Nanobody changes against the phage T4 late transcription coactivator

The target is the late transcription coactivator of Enterobacteria phage T4.

Target sequence: MTQFSLNDIRPVDETGLSEKELSIKKEKDEIAKLLDRQENGFIIEKMVEEFGMSYLEATTAFLEENSIPETQFAKFIPSGIIEKIQSEAIDENLLRPSVVRCEKTNTLDFLL

Starting nanobody, numbered sequentially along the chain: EVQLVESGGGVVQPGGSLRLSCAASGFTFSDSYNYWYRQAAGIERELIASILRKGTAFYVDSVKGRFTISRDNSENTMYLQMNSLRAEDTGLYYCASKLGNSISSIFGPPDYWGQGTLVTVSS

Structure prediction before any mutation:
Amino acid sequence: MTQFSLNDIRPVDETGLSEKELSIKKEKDEIAKLLDRQENGFIIEKMVEEFGMSYLEATTAFLEENSIPETQFAKFIPSGIIEKIQSEAIDENLLRPSVVRCEKTNTLDFLL
Amino acid sequence: EVQLVESGGGVVQPGGSLRLSCAASGFTFSDSYNYWYRQAAGIERELIASILRKGTAFYVDSVKGRFTISRDNSENTMYLQMNSLRAEDTGLYYCASKLGNSISSIFGPPDYWGQGTLVTVSS
Repeated sequence: MTQFSLNDIRPVDETGLSEKELSIKKEKDEIAKLLDRQENGFIIEKMVEEFGMSYLEATTAFLEENSIPETQFAKFIPSGIIEKIQSEAIDENLLRPSVVRCEKTNTLDFLL
Repeated sequence: EVQLVESGGGVVQPGGSLRLSCAASGFTFSDSYNYWYRQAAGIERELIASILRKGTAFYVDSVKGRFTISRDNSENTMYLQMNSLRAEDTGLYYCASKLGNSISSIFGPPDYWGQGTLVTVSS
């Protein structure tokens, strides 16, 4: 028999946060985790390895699933991944027959 | 109880089309990462299409341009539209799901599997 039951201690006193305030705090915590660029790089590498994605595909999917605008990639994606995206684009162009052209789009292609 | 139930398999001639369905119960597709796998006789099961939580899809090269994965969240159902079918597409098709709330959740084996629906492409 306990002198002070854990059932008598309720975290009710912590109801100072509204449902909206809790939602905002959760979003800020998720964003803070995404600022670990080296961890994000490891996740992207694993996507490439395990799912056979290109680095461009994996990085694009990572940004989209985390709702990161592609124009803000530098905060979240380490430069080593960007270099691999660029290297893929160069190799792909070198393997194409007859004429090599460097055409850019509005996606992460601005990095190429 | 979590269940994934595939349907829509059948026999079709080369060049034909089929639409597979996967109905989920016990969880929602929009809260998970979802996949189609296929298995031909004597071969290990292979991933062929994926749809992420935000709807981004990716495909293995052998089906790009011919297959389309999609999801209807209001019916909690996933689809695989298969066009321009070839004999090598013959196999047992499975839907699969991996629960999680971040992209890193896609790693490791799926949490749930359907029983499969057979697709036979022959002339």

Every structure and outcome here is a computed prediction, and none is a laboratory measurement.

Step 1 changes binder leucine 52 to histidine, in CDR2. The variant's predicted affinity is far lower than that of the parent, the best design so far, here the starting nanobody. Leu52 rests against target Glu65, but with histidine the binder cannot be placed reliably. A rigid, polar ring may be a poor substitute for an aliphatic side chain here. Leucine stays.

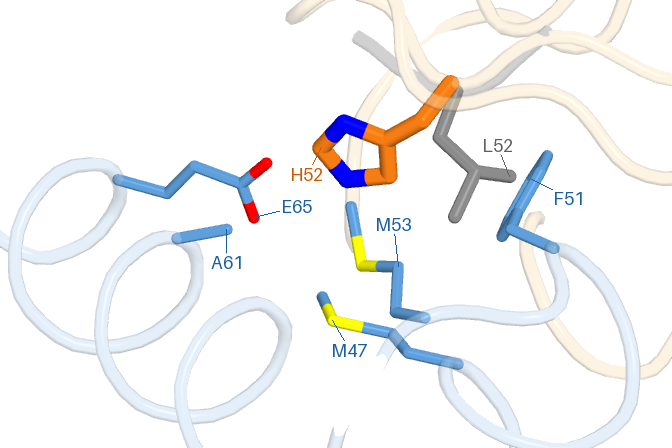
Leucine 52 (gray) to histidine (orange), with the parent overlaid on the new pose and target Met47, Phe51, Met53, Ala61 and Glu65 in blue. Only one of the repeated predictions is pictured each time, with dashes for its possible hydrogen bonds; the description keeps to bonds found in a majority of the models.

Step 2 changes binder isoleucine 106 to proline, in CDR3. Under this change, predicted affinity moves sharply downward. Ile106 lies against target Phe51, while the proline variant finds no dependable position on the target. Proline restricts the backbone and removes its amide hydrogen, so it may distort the loop. The change is dropped.

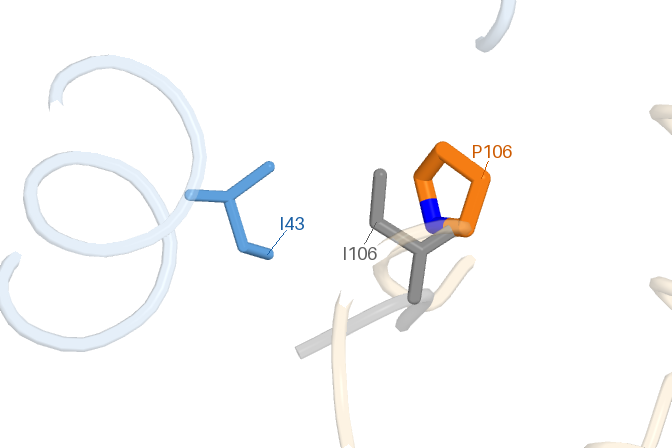
Isoleucine 106 to proline near target Ile43, with the parent overlaid on the new pose.

Step 3 puts phenylalanine 58 to valine on the binder's CDR2: predicted binding is down against the parent. Phe58 contacts target Met53, and Val58 touches both Met53 and Phe51. Binder Arg53 gains a salt bridge to target Glu65, while binder Phe107 loses target Ile43. These mixed shifts do not explain the decline, though valine may be too small for this hydrophobic patch. The parent stands.

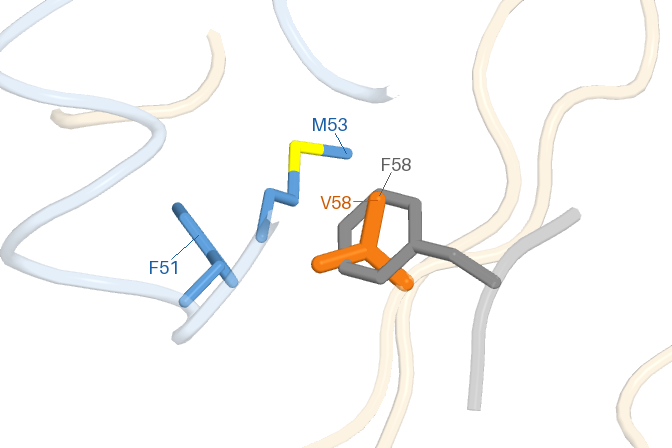
Phenylalanine 58 to valine beside target Phe51 and Met53.

In step 4, introduced together into the binder, phenylalanine 58 to leucine and serine 104 to arginine give a predicted affinity that is roughly conserved. Leu58 keeps target Met53 and adds Phe51. In CDR3, Ser104 touches only target Ile43, whereas arginine also reaches Lys33, hydrogen bonds to Asn40 and pairs its charge with Glu39. However, binder Ile106 loses target Phe51, and binder Phe107 loses target Ile43. Gains and losses may cancel, and the pair is not kept.

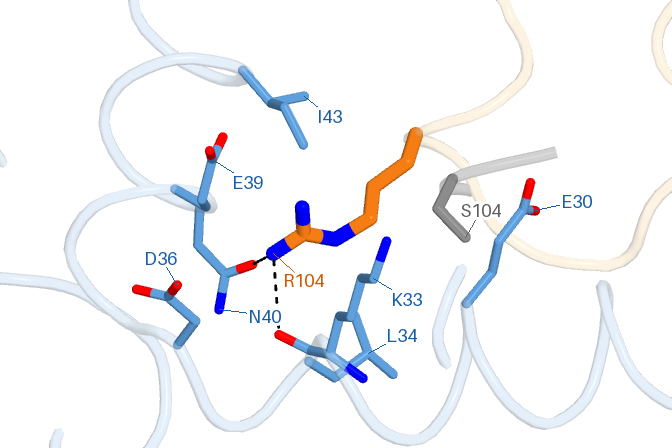
Serine 104 to arginine among target Lys33, Glu39, Asn40 and Ile43, with the parent overlaid on the new pose.

Step 5 changes binder lysine 54 to serine, in CDR2. In predicted binding, this mutant looks like a setback. Lys54 lies along target Glu65, hydrogen bonds to it through the backbone and also bonds to target Ser67. Serine only grazes target Glu64. Binder Leu52 also loses its contact with Glu65, and binder Arg53 trades its backbone bond there for a salt bridge, suggesting that the loop has slipped. Lysine stays.

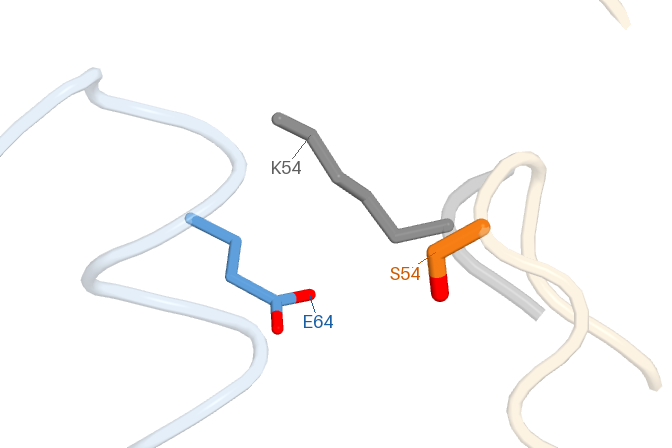
Lysine 54 to serine near target Glu64, with the parent overlaid on the new pose.

Step 6 changes binder phenylalanine 58 to leucine alone. This variant's predicted affinity is higher than the parent's. Where phenylalanine meets only target Met53, leucine spans Met47, Phe51 and Met53, so its flexible shape probably fits the patch better. Binder framework residue Lys64 gains hydrogen bonds to the target backbone at Phe51 and Gly52, although binder Ile106 leaves Phe51. The comparison with step 4 suggests that Arg104 offsets leucine's benefit in that setting. The Leu58 variant becomes the parent.

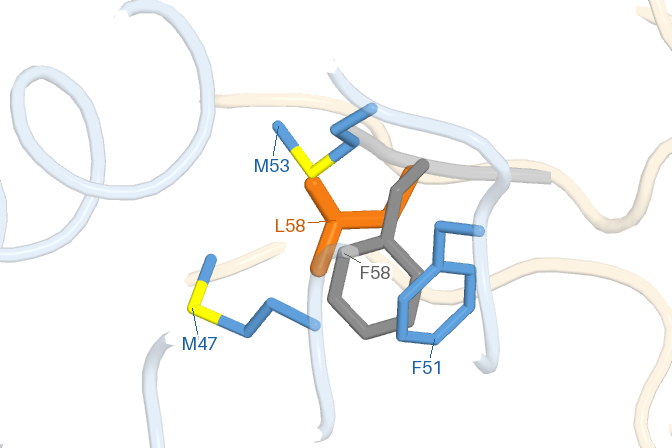
Phenylalanine 58 to leucine beside target Met47, Phe51 and Met53, with the earlier binder overlaid on the new pose.

Step 7 changes binder asparagine 101 to arginine, in CDR3. Under this change, computed affinity hardly moves. Asn101 touches and hydrogen bonds to target Glu30, whereas arginine sits near target Lys26, another positive charge. That looks unfavorable, but new hydrogen bonds from binder Arg53 and Lys54 to the target backbone may compensate. Asparagine stays.

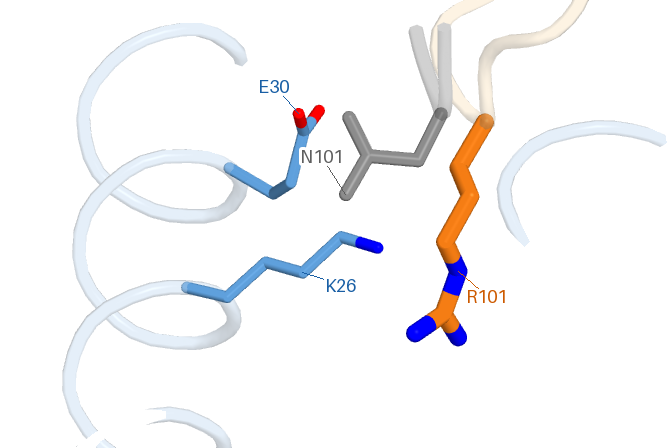
Asparagine 101 to arginine near target Lys26 and Glu30.

Step 8 puts isoleucine 106 to methionine on the binder: predicted binding is slightly up against the parent. Ile106 has no stable contact in this parent, and methionine reaches target Phe51. A longer, unbranched side chain whose sulfur sits well against aromatic rings plausibly closes the gap. Binder Ile103 loses target Met47, which may limit the gain. Met106 is carried forward.

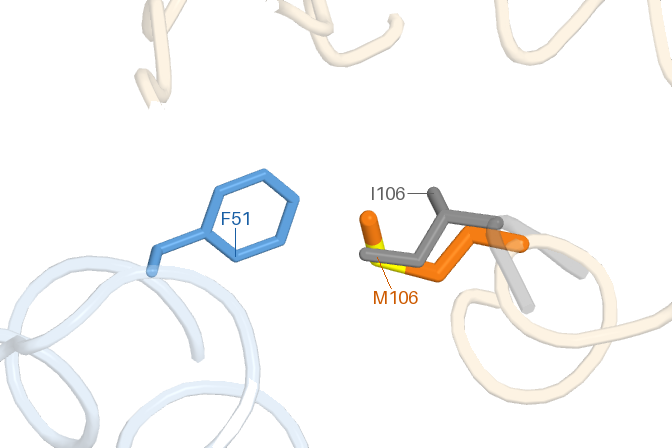
Isoleucine 106 to methionine beside target Phe51.

In step 9, introduced into the updated binder, lysine 54 to serine gives a modelled affinity that is essentially conserved. The bond to target Ser67 goes, but Ser54 keeps the backbone hydrogen bond to target Glu65 and adds a side-chain bond to it. The contrast with step 5 suggests that keeping the backbone seated matters more than the lysine itself, and that the rest of the binder affects this seating. The parent stands.

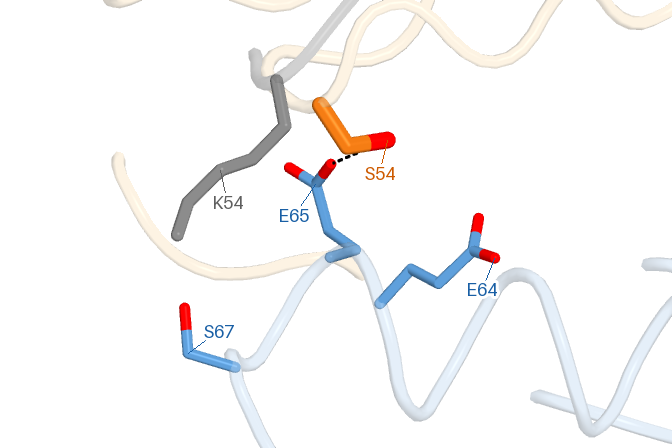
Lysine 54 to serine near target Glu64, Glu65 and Ser67.

Step 10 changes binder leucine 58 to isoleucine. Honestly, this mutant looks like a move backward in predicted affinity. Isoleucine holds target Phe51 and Met53 but misses Met47, and binder Ser50 and Lys64 lose their contacts with target Phe51. Isoleucine is the same size as leucine but, like valine, branches next to the backbone, so shape is the likely problem. Leucine stays.

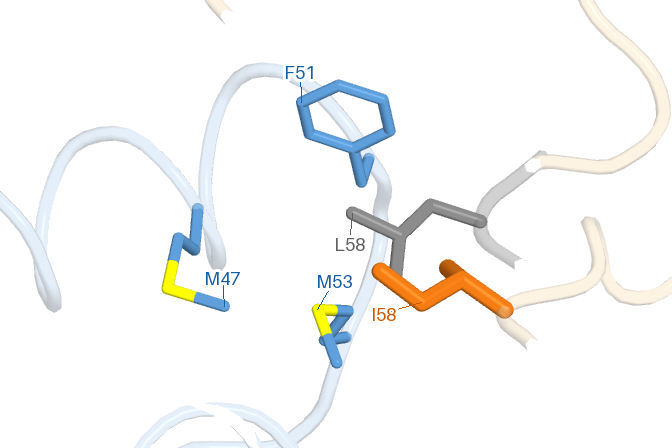
Leucine 58 to isoleucine beside target Met47, Phe51 and Met53.

Step 11 changes binder leucine 52 to methionine and serine 104 to arginine. The variant's predicted affinity is slightly higher than the parent's. Met52 keeps leucine's contact with target Glu65 and extends to Met47 in the hydrophobic patch. Arg104 keeps target Ile43 and lies against Glu39, without the salt bridge of step 4. Either longer side chain could help, and neither is tested alone. Both are carried forward.

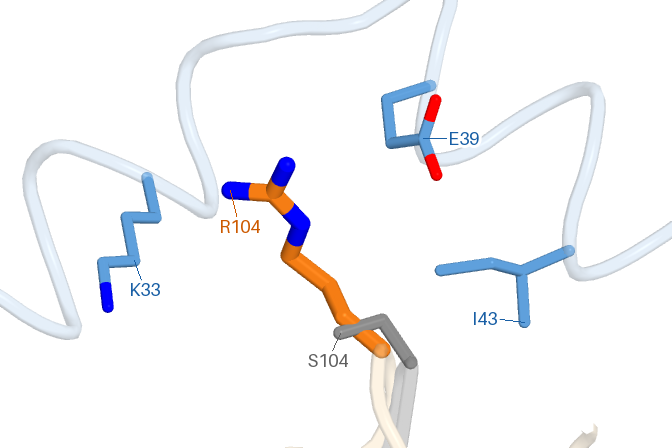
Serine 104 to arginine near target Lys33, Glu39 and Ile43, with the earlier binder overlaid on the new pose.

Step 12 changes binder lysine 54 to arginine. Under this change, predicted affinity stays about level. Arginine preserves the positive charge and the contacts with target Glu65 and Ser67, and adds a hydrogen bond to the backbone of target Glu64. Binder Arg53 meanwhile loses its salt bridge to Glu65, perhaps an even trade. Lysine stays.

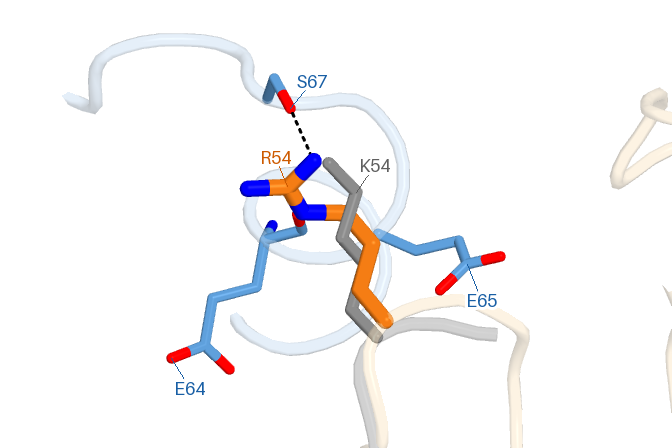
Lysine 54 to arginine near target Glu64, Glu65 and Ser67.

Step 13 puts methionine 52 to tyrosine and isoleucine 103 to proline on the binder: computed binding is down against the parent. Tyr52 retains target Met47 and Glu65. In CDR3, Pro103 keeps target Phe62 and gains Asn66, but gives up isoleucine's contacts with Ile43 and Glu65. Binder Leu58 also loses target Met47. Proline's short reach or tyrosine's bulk could be responsible, and their effects cannot be separated. Both are dropped.

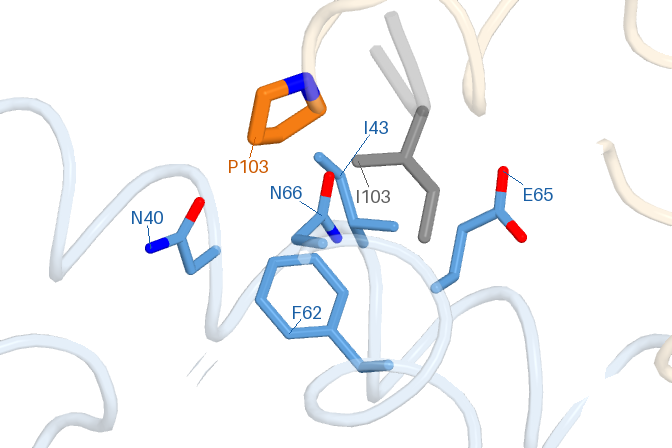
Isoleucine 103 to proline among target Asn40, Ile43, Phe62, Glu65 and Asn66.

In step 14, introduced into the binder's CDR2, tyrosine 59 to leucine gives a predicted affinity that is compromised. Either residue only brushes target Phe51, so direct contacts do not explain the result. Binder Ser50 loses target Phe51 and binder Leu58 loses target Met47, hinting that tyrosine helps position its neighbors. Tyrosine stays.

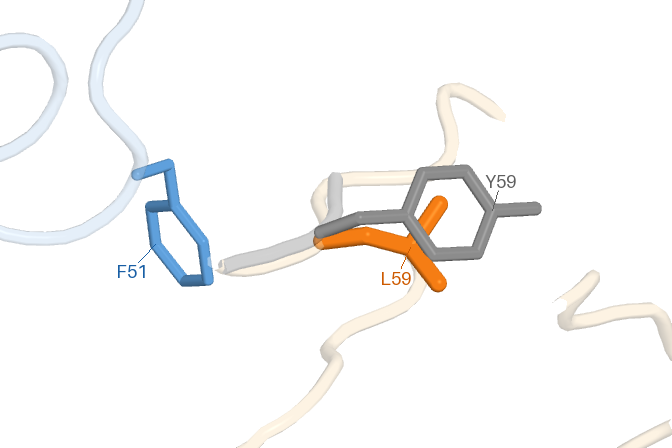
Tyrosine 59 to leucine near target Phe51.

Step 15 changes binder arginine 53 to histidine, in CDR2, and serine 102 to asparagine, in CDR3. This mutant looks like a loss in predicted binding. His53 keeps the backbone bond and packing with target Glu65 but, being mostly neutral, lacks the salt bridge. Asn102 hydrogen bonds to target Glu30, which serine scarcely reaches. Binder Arg104 loses target Ile43, and binder Phe107 loses target Phe51. The missing charge is a plausible cause, but neither change is isolated. The parent stands.

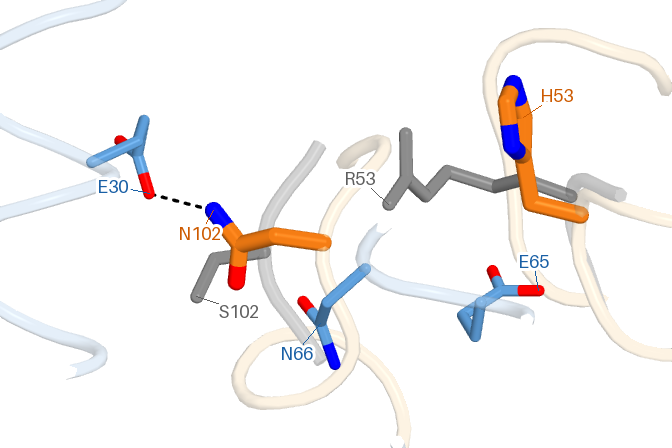
Arginine 53 to histidine and serine 102 to asparagine, with target Glu30, Glu65 and Asn66.

Step 16 changes binder lysine 54 to asparagine. The variant's predicted affinity is similar to the parent's. Asn54 loses target Ser67 but keeps the packing and backbone bond with Glu65, again suggesting that the backbone matters most here. Binder Leu58 loses target Met47 without evident cost, as it also does in step 7, so that contact alone cannot account for the preference for leucine. Lysine stays.

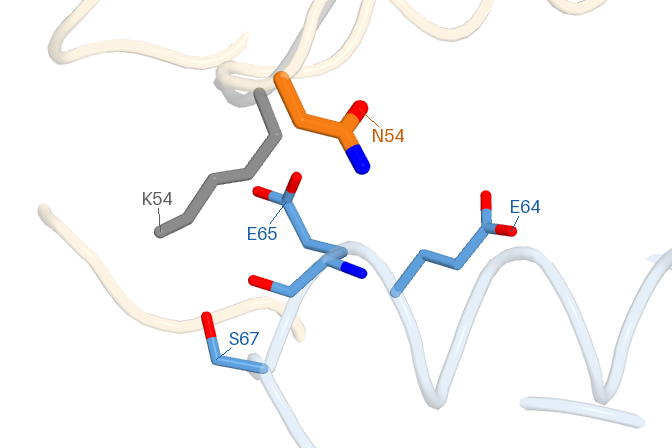
Lysine 54 to asparagine near target Glu64, Glu65 and Ser67.

Step 17 changes binder methionine 52 to arginine. Under this change, predicted affinity moves steeply downward. Met52 rests on target Met47 and Glu65, whereas the arginine variant yields no trustworthy arrangement of the complex. Despite the nearby glutamate, this position probably needs nonpolar packing, which would also fit the histidine result in step 1. Methionine stays.

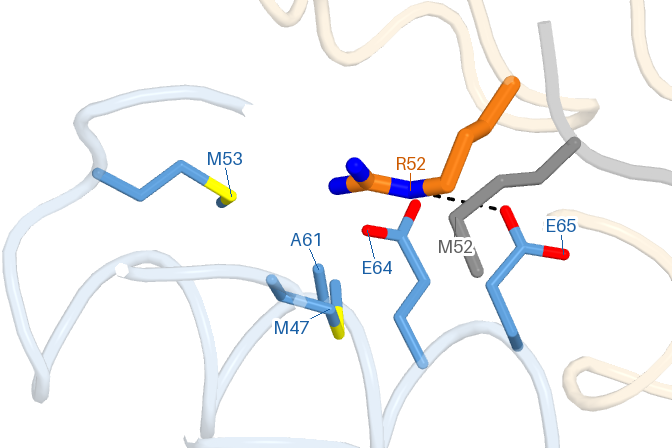
Methionine 52 to arginine among target Met47, Met53, Ala61, Glu64 and Glu65.

The best design overall comes from step 11 and carries leucine 52 to methionine, phenylalanine 58 to leucine, serine 104 to arginine and isoleucine 106 to methionine. It is predicted to bind far better than the starting nanobody, with moderate confidence in the modelled interface.

Final sequence: EVQLVESGGGVVQPGGSLRLSCAASGFTFSDSYNYWYRQAAGIERELIASIMRKGTALYVDSVKGRFTISRDNSENTMYLQMNSLRAEDTGLYYCASKLGNSIRSMFGPPDYWGQGTLVTVSS

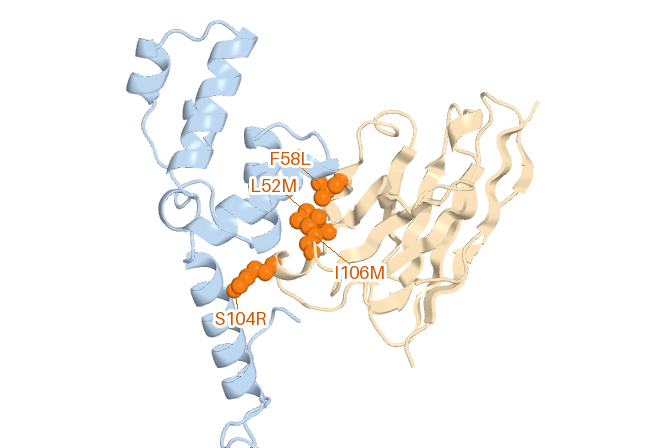
The whole final complex, with the target pale blue, the binder pale orange and side chains that differ from the start as orange spheres.

The predictions favor a binder that covers target Met47, Phe51 and Met53 with flexible, nonpolar side chains. Leucine at binder position 58 has the clearest support, methionine at 106 adds a little, and position 52 suits leucine or methionine. Binder Leu47 and Phe107 complete that cover, while Ile103 spans target Ile43 and Phe62. Binder Arg104 reaches target Glu39, but its own benefit is unproven.

The polar side of the modelled interface centers on target Glu65, held by binder Tyr33, backbone bonds from positions 53 and 54, and a salt bridge from Arg53. Position 54 accepts lysine, arginine, asparagine or serine when its backbone bond survives. The predictions argue against histidine or arginine at binder position 52, valine or isoleucine at 58, leucine in place of Tyr59, and proline at 106. Tyr52 with Pro103, and His53 with Asn102, are disfavored as pairs.